User: A glutamate on one of the target's helices is touched by both CDR1 and CDR3 of the starting nanobody. The target is an Hpt domain-containing protein from Dyella sp., possibly just one domain of it.

Target: MSPTNVNPASFARSAEVRKIFIRSCEADLRAILHAWEQQDKDDLLKRLHALKGALIVFRAGDAAALCEQFEEDLRKHSLPACEGALLQLDRALRDLIDSYQ

Starting nanobody, numbered sequentially along the chain: DVQLVESGGGLVQPGGSLRLSCAASGRSLSLLNMGWFRQAPGKAREFVVAIDRFRKTYDAVSLEGRFTISRDNAKNTVYLQINSLRPEDTAVYYCASQTLSDDGSLPEEKDYAYWGQGTLVTVSS

Predicted structure:
């Protein structure tokens, strides 16, 4: 039993860990879209915060920045005004998910 | 919930063109995947064309590109342009929508949650 010292970047590249991350992103995207359909800003903010954290760990910085921007927009504006931010995140997450397939 | 109302059907001659409209109420279409289906007398309903929320289009290969979908999110309306009409295009045409969070395959009828009542197109020689 010689556990290697796995740095966070190497750990994040494991094929098994990436599958878990991608399934989590799929679930998060569906939950975010559902919260939008229900007009539930609080649930949206909670889910965006959690997703942003995971995206940073897995070095998906562009998508993490979109989560941050969407959070900021939601705090300042009504849901209809945030439609563009939702679409940008939706596209980015689907592209990320597809890149691991 | 969204209500979808098709219009623009009617009697046309072979070789003509027709534009169908699908007006939505109750919810904005801007984030929804939208499709057109048709059902000829005595046949199963079949996929014609769809457009996703990113404006990418999907069409049935067998229809040879004669059917074009477009969306006008400001008018909350989706259109079907039908060109080079043939007698076999005679059918009831349906507008349909997927939900935002439970979207699926665009050609698959079972993946659409909201449906209009249909509009009849008759192509008579």
């Amino acid at each position: 039993m010689s556990p290697t010292n796995v740095n966070p970047a190497s750990f994040a590249r494991s094929a098994e860990v990436r599958k878990i991350f991608i399934r989590s992103c799929e679930a998060d995207l569906r939950a975010i879209l559902h919260a939008w359909e229900q007009q539930d800003k609080d649930d949206l903010l909670k889910r965006l915060h959690a997703l942003k954290g995971a995206l940073i760990v897995f070095r998906a910085g562009d998508a993490a920045a979109l989560c941050e921007q969407f959070e900021e927009d939601l705090r300042k504006h009504s849901l209809p005004a945030c439609e563009g931010a939702l679409l940008q995140l939706d596209r980015a997450l689907r592209d990320l998910i597809d890149s691991y397939q | 919930d969204v209500q979808l109302v098709e219009s623009g059907g009617g009697l046309v001659q072979p070789g003509g063109s027709l534009r169908l409209s699908c007006a939505a109420s109750g919810r904005s279409l801007s984030l929804l995947n939208m499709g057109w289906f048709r059902q000829a007398p005595g046949k199963a309903r079949e996929f014609v064309v769809a457009i996703d929320r990113f404006r990418k289009t999907y069409d049935a290969v067998s229809l040879e590109g004669r059917f074009t979908i477009s969306r006008d999110n400001a008018k909350n309306t989706v259109y079907l342009q039908i060109n080079s009409l043939r007698p076999e295009d005679t059918a009831v045409y349906y507008c349909a929508s997927q939900t935002l969070s439970d979207d699926g395959s665009l050609p698959e009828e079972k993946d659409y949650a909201y449906w209009g009542q249909g509009t009849l197109v008759t192509v008579s020689s």

How do they meet?

Expert: Structures and outcomes here are all computed, with binding judged from modelled complexes rather than measured. That glutamate, E37, meets binder R27, L100 and S101. Nearby, binder L31 rests against target W36, E83 and L87, while binder R53 pairs with target D90.

User: What do L32Y, F54Y and T99S do?

Expert: Together they are predicted to boost binding, and this variant becomes the template. In CDR1, Y32 hydrogen-bonds to target E37, where leucine had no lasting contact. In CDR2, Y54 still lies against target D90 and R91, trades L87 for R94, and adds a hydrogen bond to D90. S99, like threonine, only grazes E37. Hydroxyls suit these carboxylates, though no single mutation can take the credit.

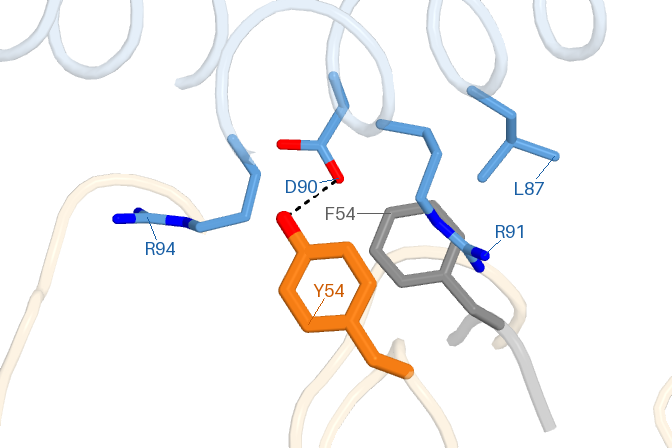
F54Y beside target L87, D90, R91 and R94, with the old side chain gray, the new one orange and target residues blue. Here and below, any dashes link polar atoms that lie close in one sampled model; the discussion ignores those that don't recur across predictions.

User: And R27N with Y32K?

Expert: Predicted binding is weaker, so the template stays. K32 forms a salt bridge with target E37, but N27 loses arginine's packing and its hydrogen bond to that residue's backbone. Asparagine may be too short.

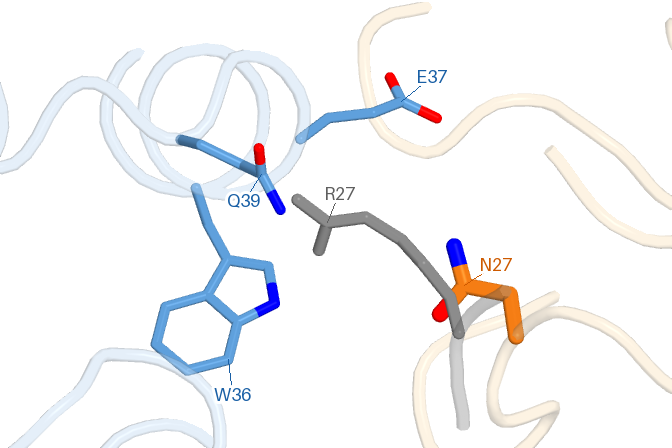
R27N near target W36, E37 and Q39.

User: What about S30A and D102S?

Expert: The calculation favors the pair, and both are kept. A30 gives up a hydrogen bond to target E83 but stays against L87, a suitable partner for a methyl group. CDR3 position 102 has no stable contact before or after, so the contacts leave the gain unexplained.

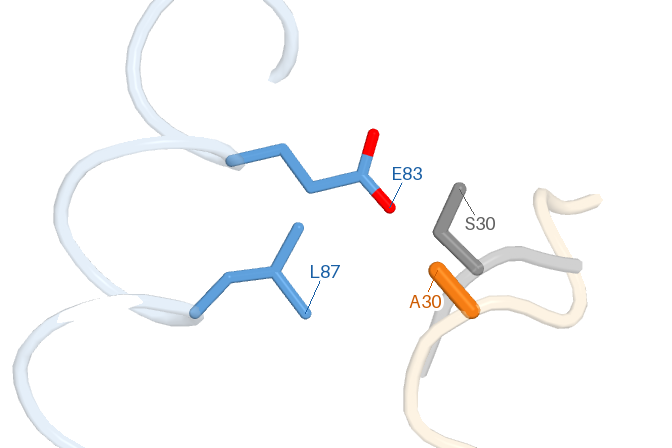
S30A beside target E83 and L87.

User: How do R27K, S99L and S101N fare?

Expert: They score below the template and are dropped. N101 adds a hydrogen bond to target H34, and L99 still only brushes E37. K27 keeps the positive charge yet loses E37, suggesting that arginine's shape matters.

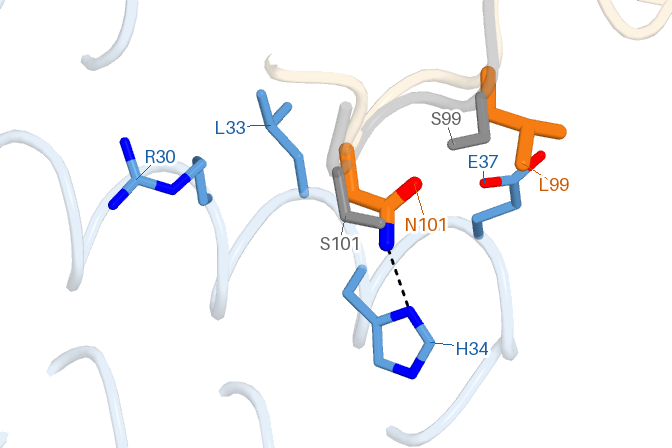
S101N and S99L near target R30, L33, H34 and E37.

User: Y114K alone?

Expert: It is predicted to be tolerated, with no real gain, and is not adopted. The CDR3 tyrosine's hydrogen bond to target E37 disappears and lysine supplies no replacement, so that bond seems dispensable here.

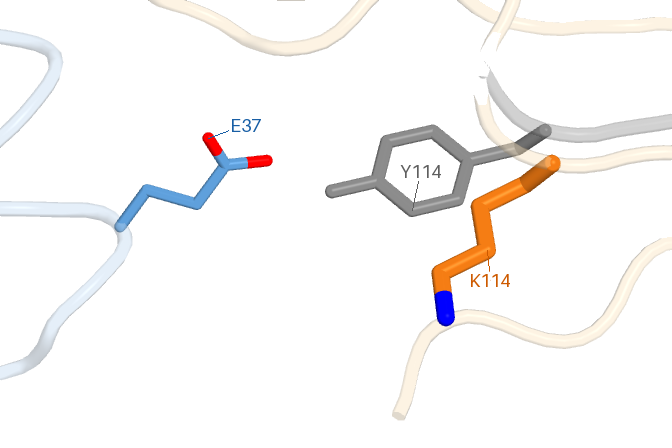
Y114K near target E37.

User: What happens with R53S and S101N?

Expert: They are strongly disfavored, and no reliable complex emerges. Serine cannot reproduce R53's salt bridge to target D90. Since N101 still allowed a modelled complex earlier, R53S is the likelier cause, though it is not isolated.

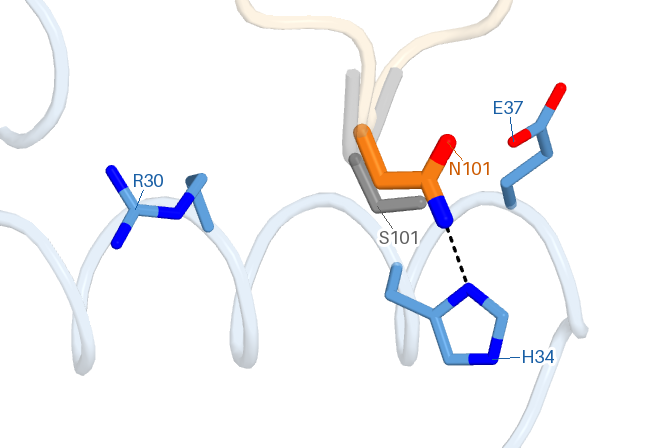
S101N near target R30, H34 and E37.

User: And L31I?

Expert: Predicted binding is stronger, making this the new template. Isoleucine touches the same target residues as leucine: L33, L86, L87 and D90. Its branching may fit this largely hydrophobic patch better, and binder S99 also gains a hydrogen bond to target E37.

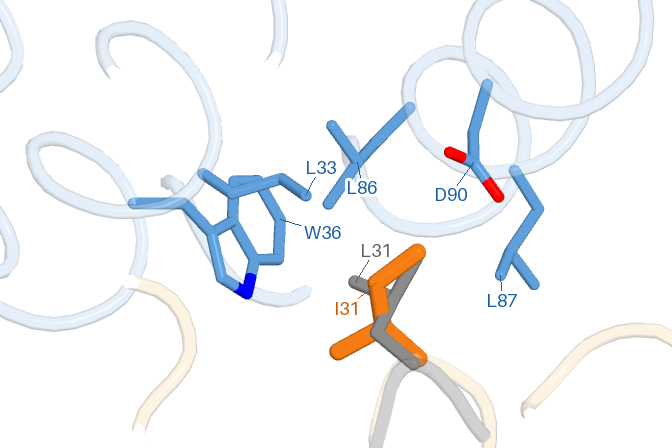
L31I among target L33, W36, L86, L87 and D90.

User: What of Y54F, L100M and Y114I?

Expert: This variant scores far below the template, with no dependable placement. It removes the hydroxyls that bond to target D90 and E37 and replaces the leucine lying against L33 and E37. Their shares cannot be separated.

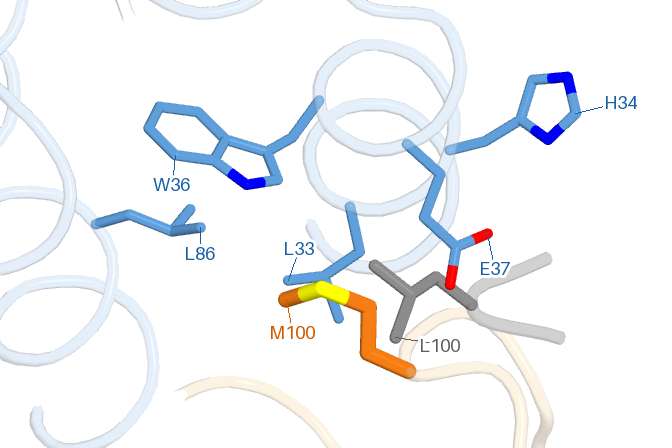
L100M near target L33, H34, W36, E37 and L86.

User: S28G with Y54W?

Expert: The pair is predicted to diminish binding sharply. G28 loses serine's hydrogen bond to target E83. W54 lies against target D90, R91 and R94 but lacks tyrosine's bond to D90, so extra aromatic surface apparently cannot offset the polar losses.

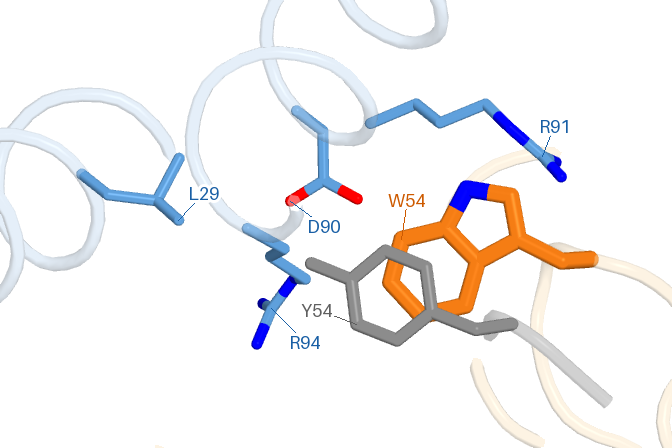
Y54W beside target L29, D90, R91 and R94.

User: How about Y54M, L100D and D103P?

Expert: They are predicted to be very damaging, and the binder's position becomes uncertain. Methionine lacks the hydroxyl for target D90, D100 would put negative charge beside target L33 and E37, and proline may constrain CDR3 where D103 grazes target R30.

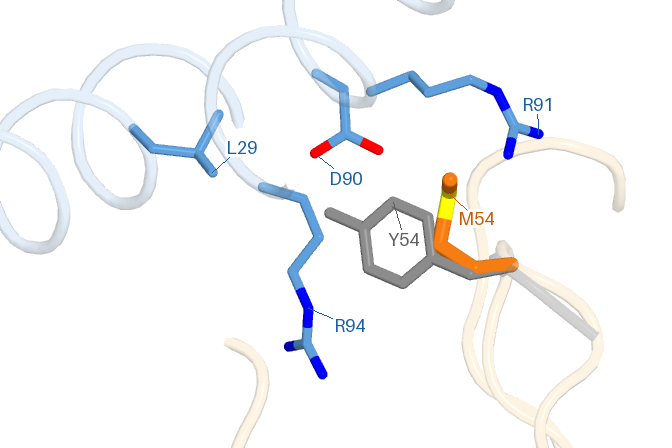
Y54M laid onto the template's pose, near target L29, D90, R91 and R94.

User: And R27D with Y32S?

Expert: Predicted binding is much weaker, without a trustworthy complex. Both original side chains hydrogen-bond to target E37. Aspartate might repel it, and serine is probably too short to reach.

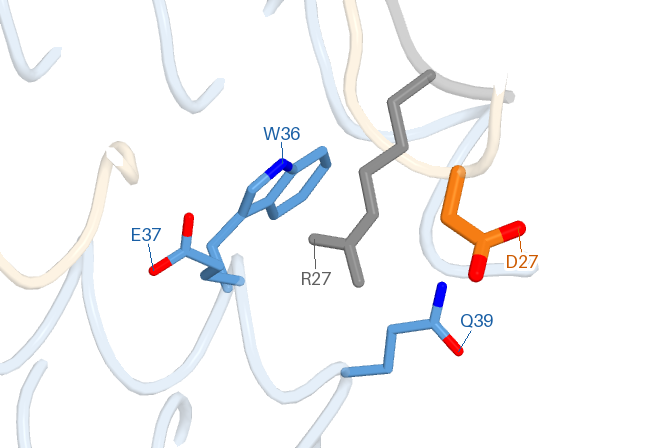
R27D laid onto the template's pose, near target W36, E37 and Q39.

User: What do R27G and D103H give?

Expert: The calculation heavily disfavors them. H103 packs against target R30 and hydrogen-bonds to it, improving on aspartate's light touch. However, G27 loses target E37, and binder I31 slips from target L33 and D90, hinting that CDR1 shifts.

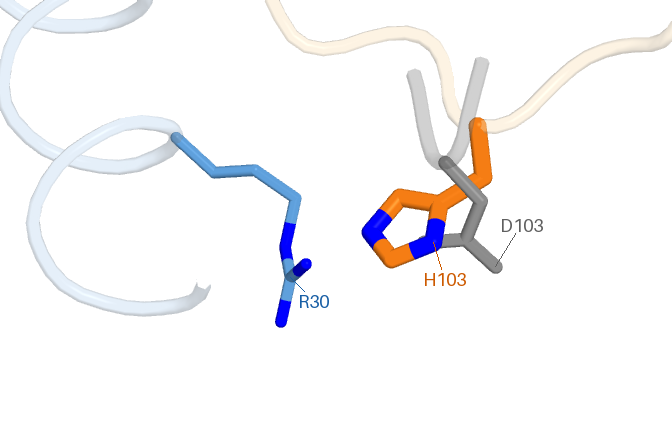
D103H beside target R30.

User: What about Y32S by itself?

Expert: Alone, it scores far below the template. The hydrogen bond to target E37 vanishes, binder R27 swaps its bond to that residue's backbone for a salt bridge, and binder I31 loses target L33 and L86. Tyrosine's reach may help seat the whole loop.

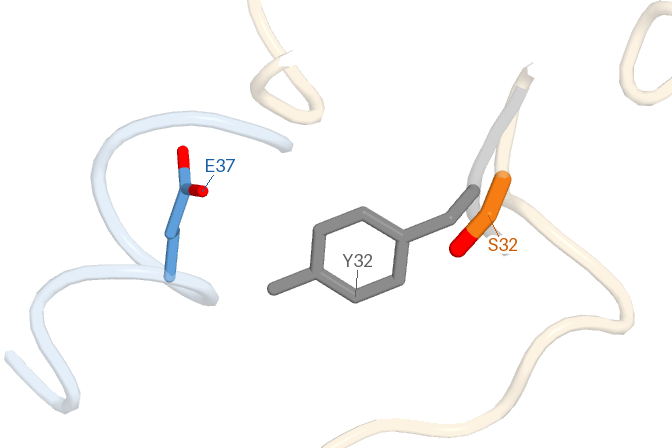
Y32S near target E37.

User: S28T and Y54F?

Expert: These modest substitutions are predicted to diminish binding greatly. T28 scarcely reaches target E83, and F54 leaves target D90 and R94 for R91. Both hydrogen bonds go, along with some packing by binder A30 and I31. Either mutation could be responsible.

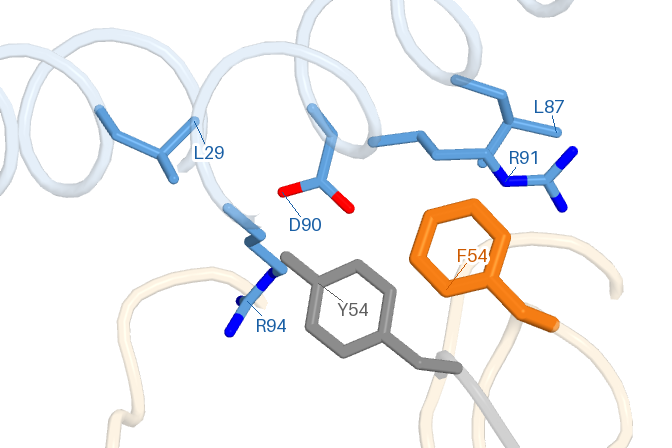
Y54F near target L29, L87, D90, R91 and R94.

User: How do S99D, L100S and S101N do?

Expert: Predicted binding drops steeply, and no credible arrangement is found. D99 would replace a hydrogen-bond donor to target E37 with a like charge, while S100 lacks leucine's bulk against target L33. N101's part, beside target H34, is unclear.

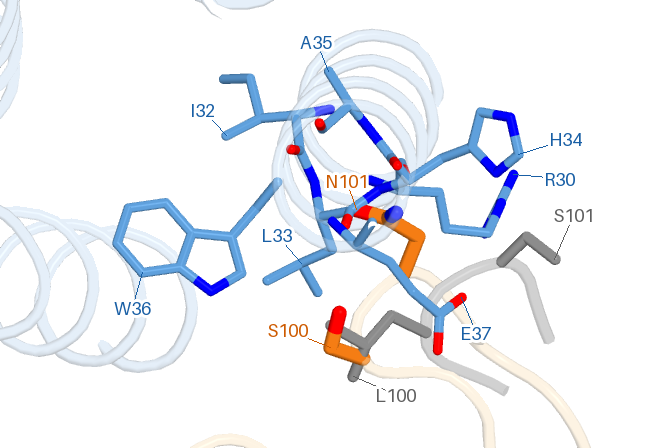
L100S and S101N laid onto the template's pose, along the target stretch from R30 to E37.

User: And I31Y, S99G and L100V?

Expert: The set is strongly disfavored, leaving the docking unresolved. Tyrosine may crowd the target's leucine patch, glycine has no hydroxyl for target E37, and valine may fall short of target L33.

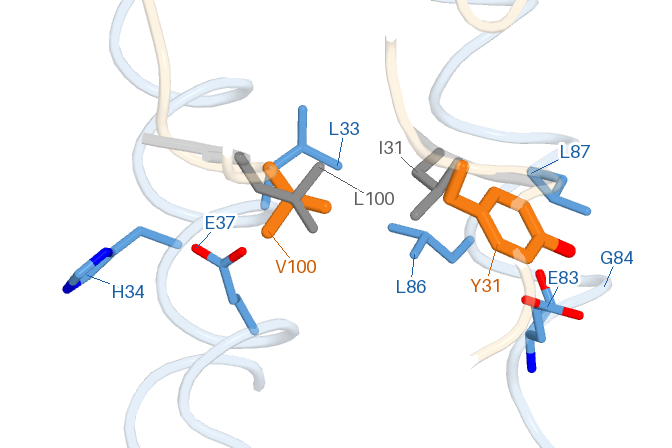
I31Y and L100V laid onto the template's pose, near target L33, E37, L86 and L87.

User: What about Y54N with S99T?

Expert: They score far below the template and yield no convincing complex. Asparagine lacks tyrosine's reach and ring for target D90 and R94, while threonine's methyl might disturb the bond that S99 makes to target E37.

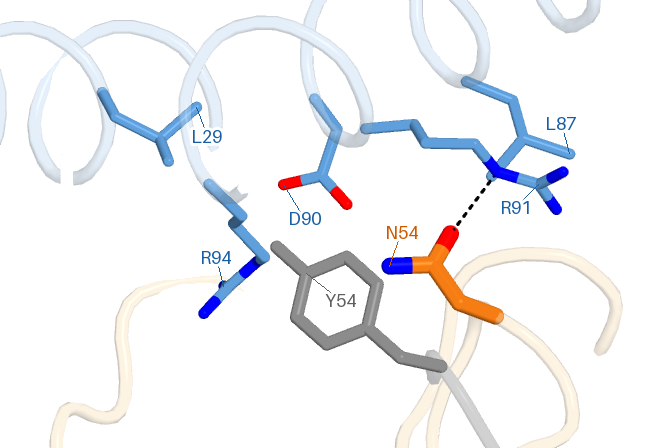
Y54N near target L29, L87, D90, R91 and R94.

User: And the binder's L29I with S101G?

Expert: The pair is predicted to be advantageous and becomes the template. Neither binder L29 nor I29 holds a target contact. G101 trades packing against target H34 for light touches on R30, L33 and H34, and binder S99 loses its bond to E37. The contacts do not explain the gain; loop shape might.

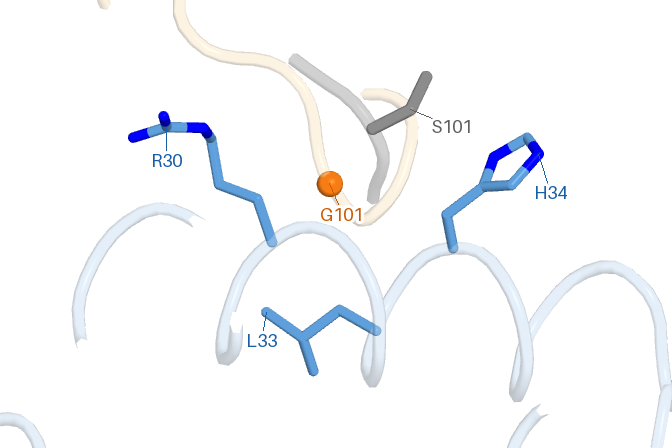
S101G near target R30, L33 and H34.

User: Which design comes out best overall?

Expert: That one, which scores far above the start and has a confidently predicted interface. It carries L29I, S30A, L31I, L32Y, F54Y, T99S, S101G and D102S.

Final sequence: DVQLVESGGGLVQPGGSLRLSCAASGRSIAIYNMGWFRQAPGKAREFVVAIDRYRKTYDAVSLEGRFTISRDNAKNTVYLQINSLRPEDTAVYYCASQSLGSDGSLPEEKDYAYWGQGTLVTVSS

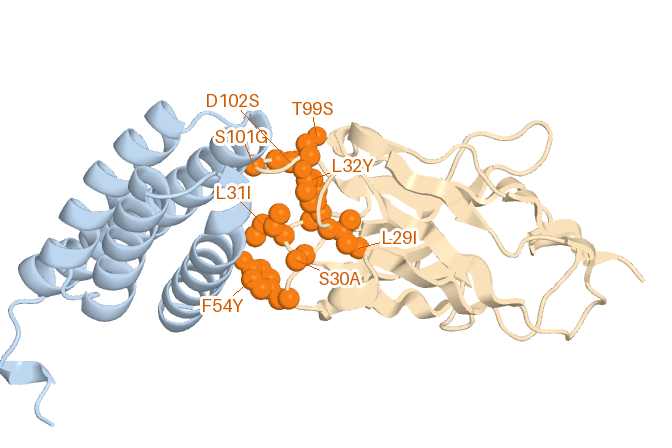
The final complex, with the target pale blue, the binder pale orange and side chains differing from the start as orange spheres.

User: What does this target want from a binder?

Expert: The predictions favor hydrophobic packing flanked by hydrogen bonds to acidic residues. On the binder, I31 covers target L33, L86 and L87, supported by A30 and L100. Target E37 is best served by the long donors R27 and Y32, target D90 by R53 and Y54, and target E83 by S28. Binder position 114 tolerates lysine, and 101 can do without a side chain.

The predictions argue against shortening Y32, replacing R27 or Y54, and placing acidic residues near target E37. Only the effects of L31I, Y32S and Y114K are isolated; the other preferences are inferred from contacts and combined mutations.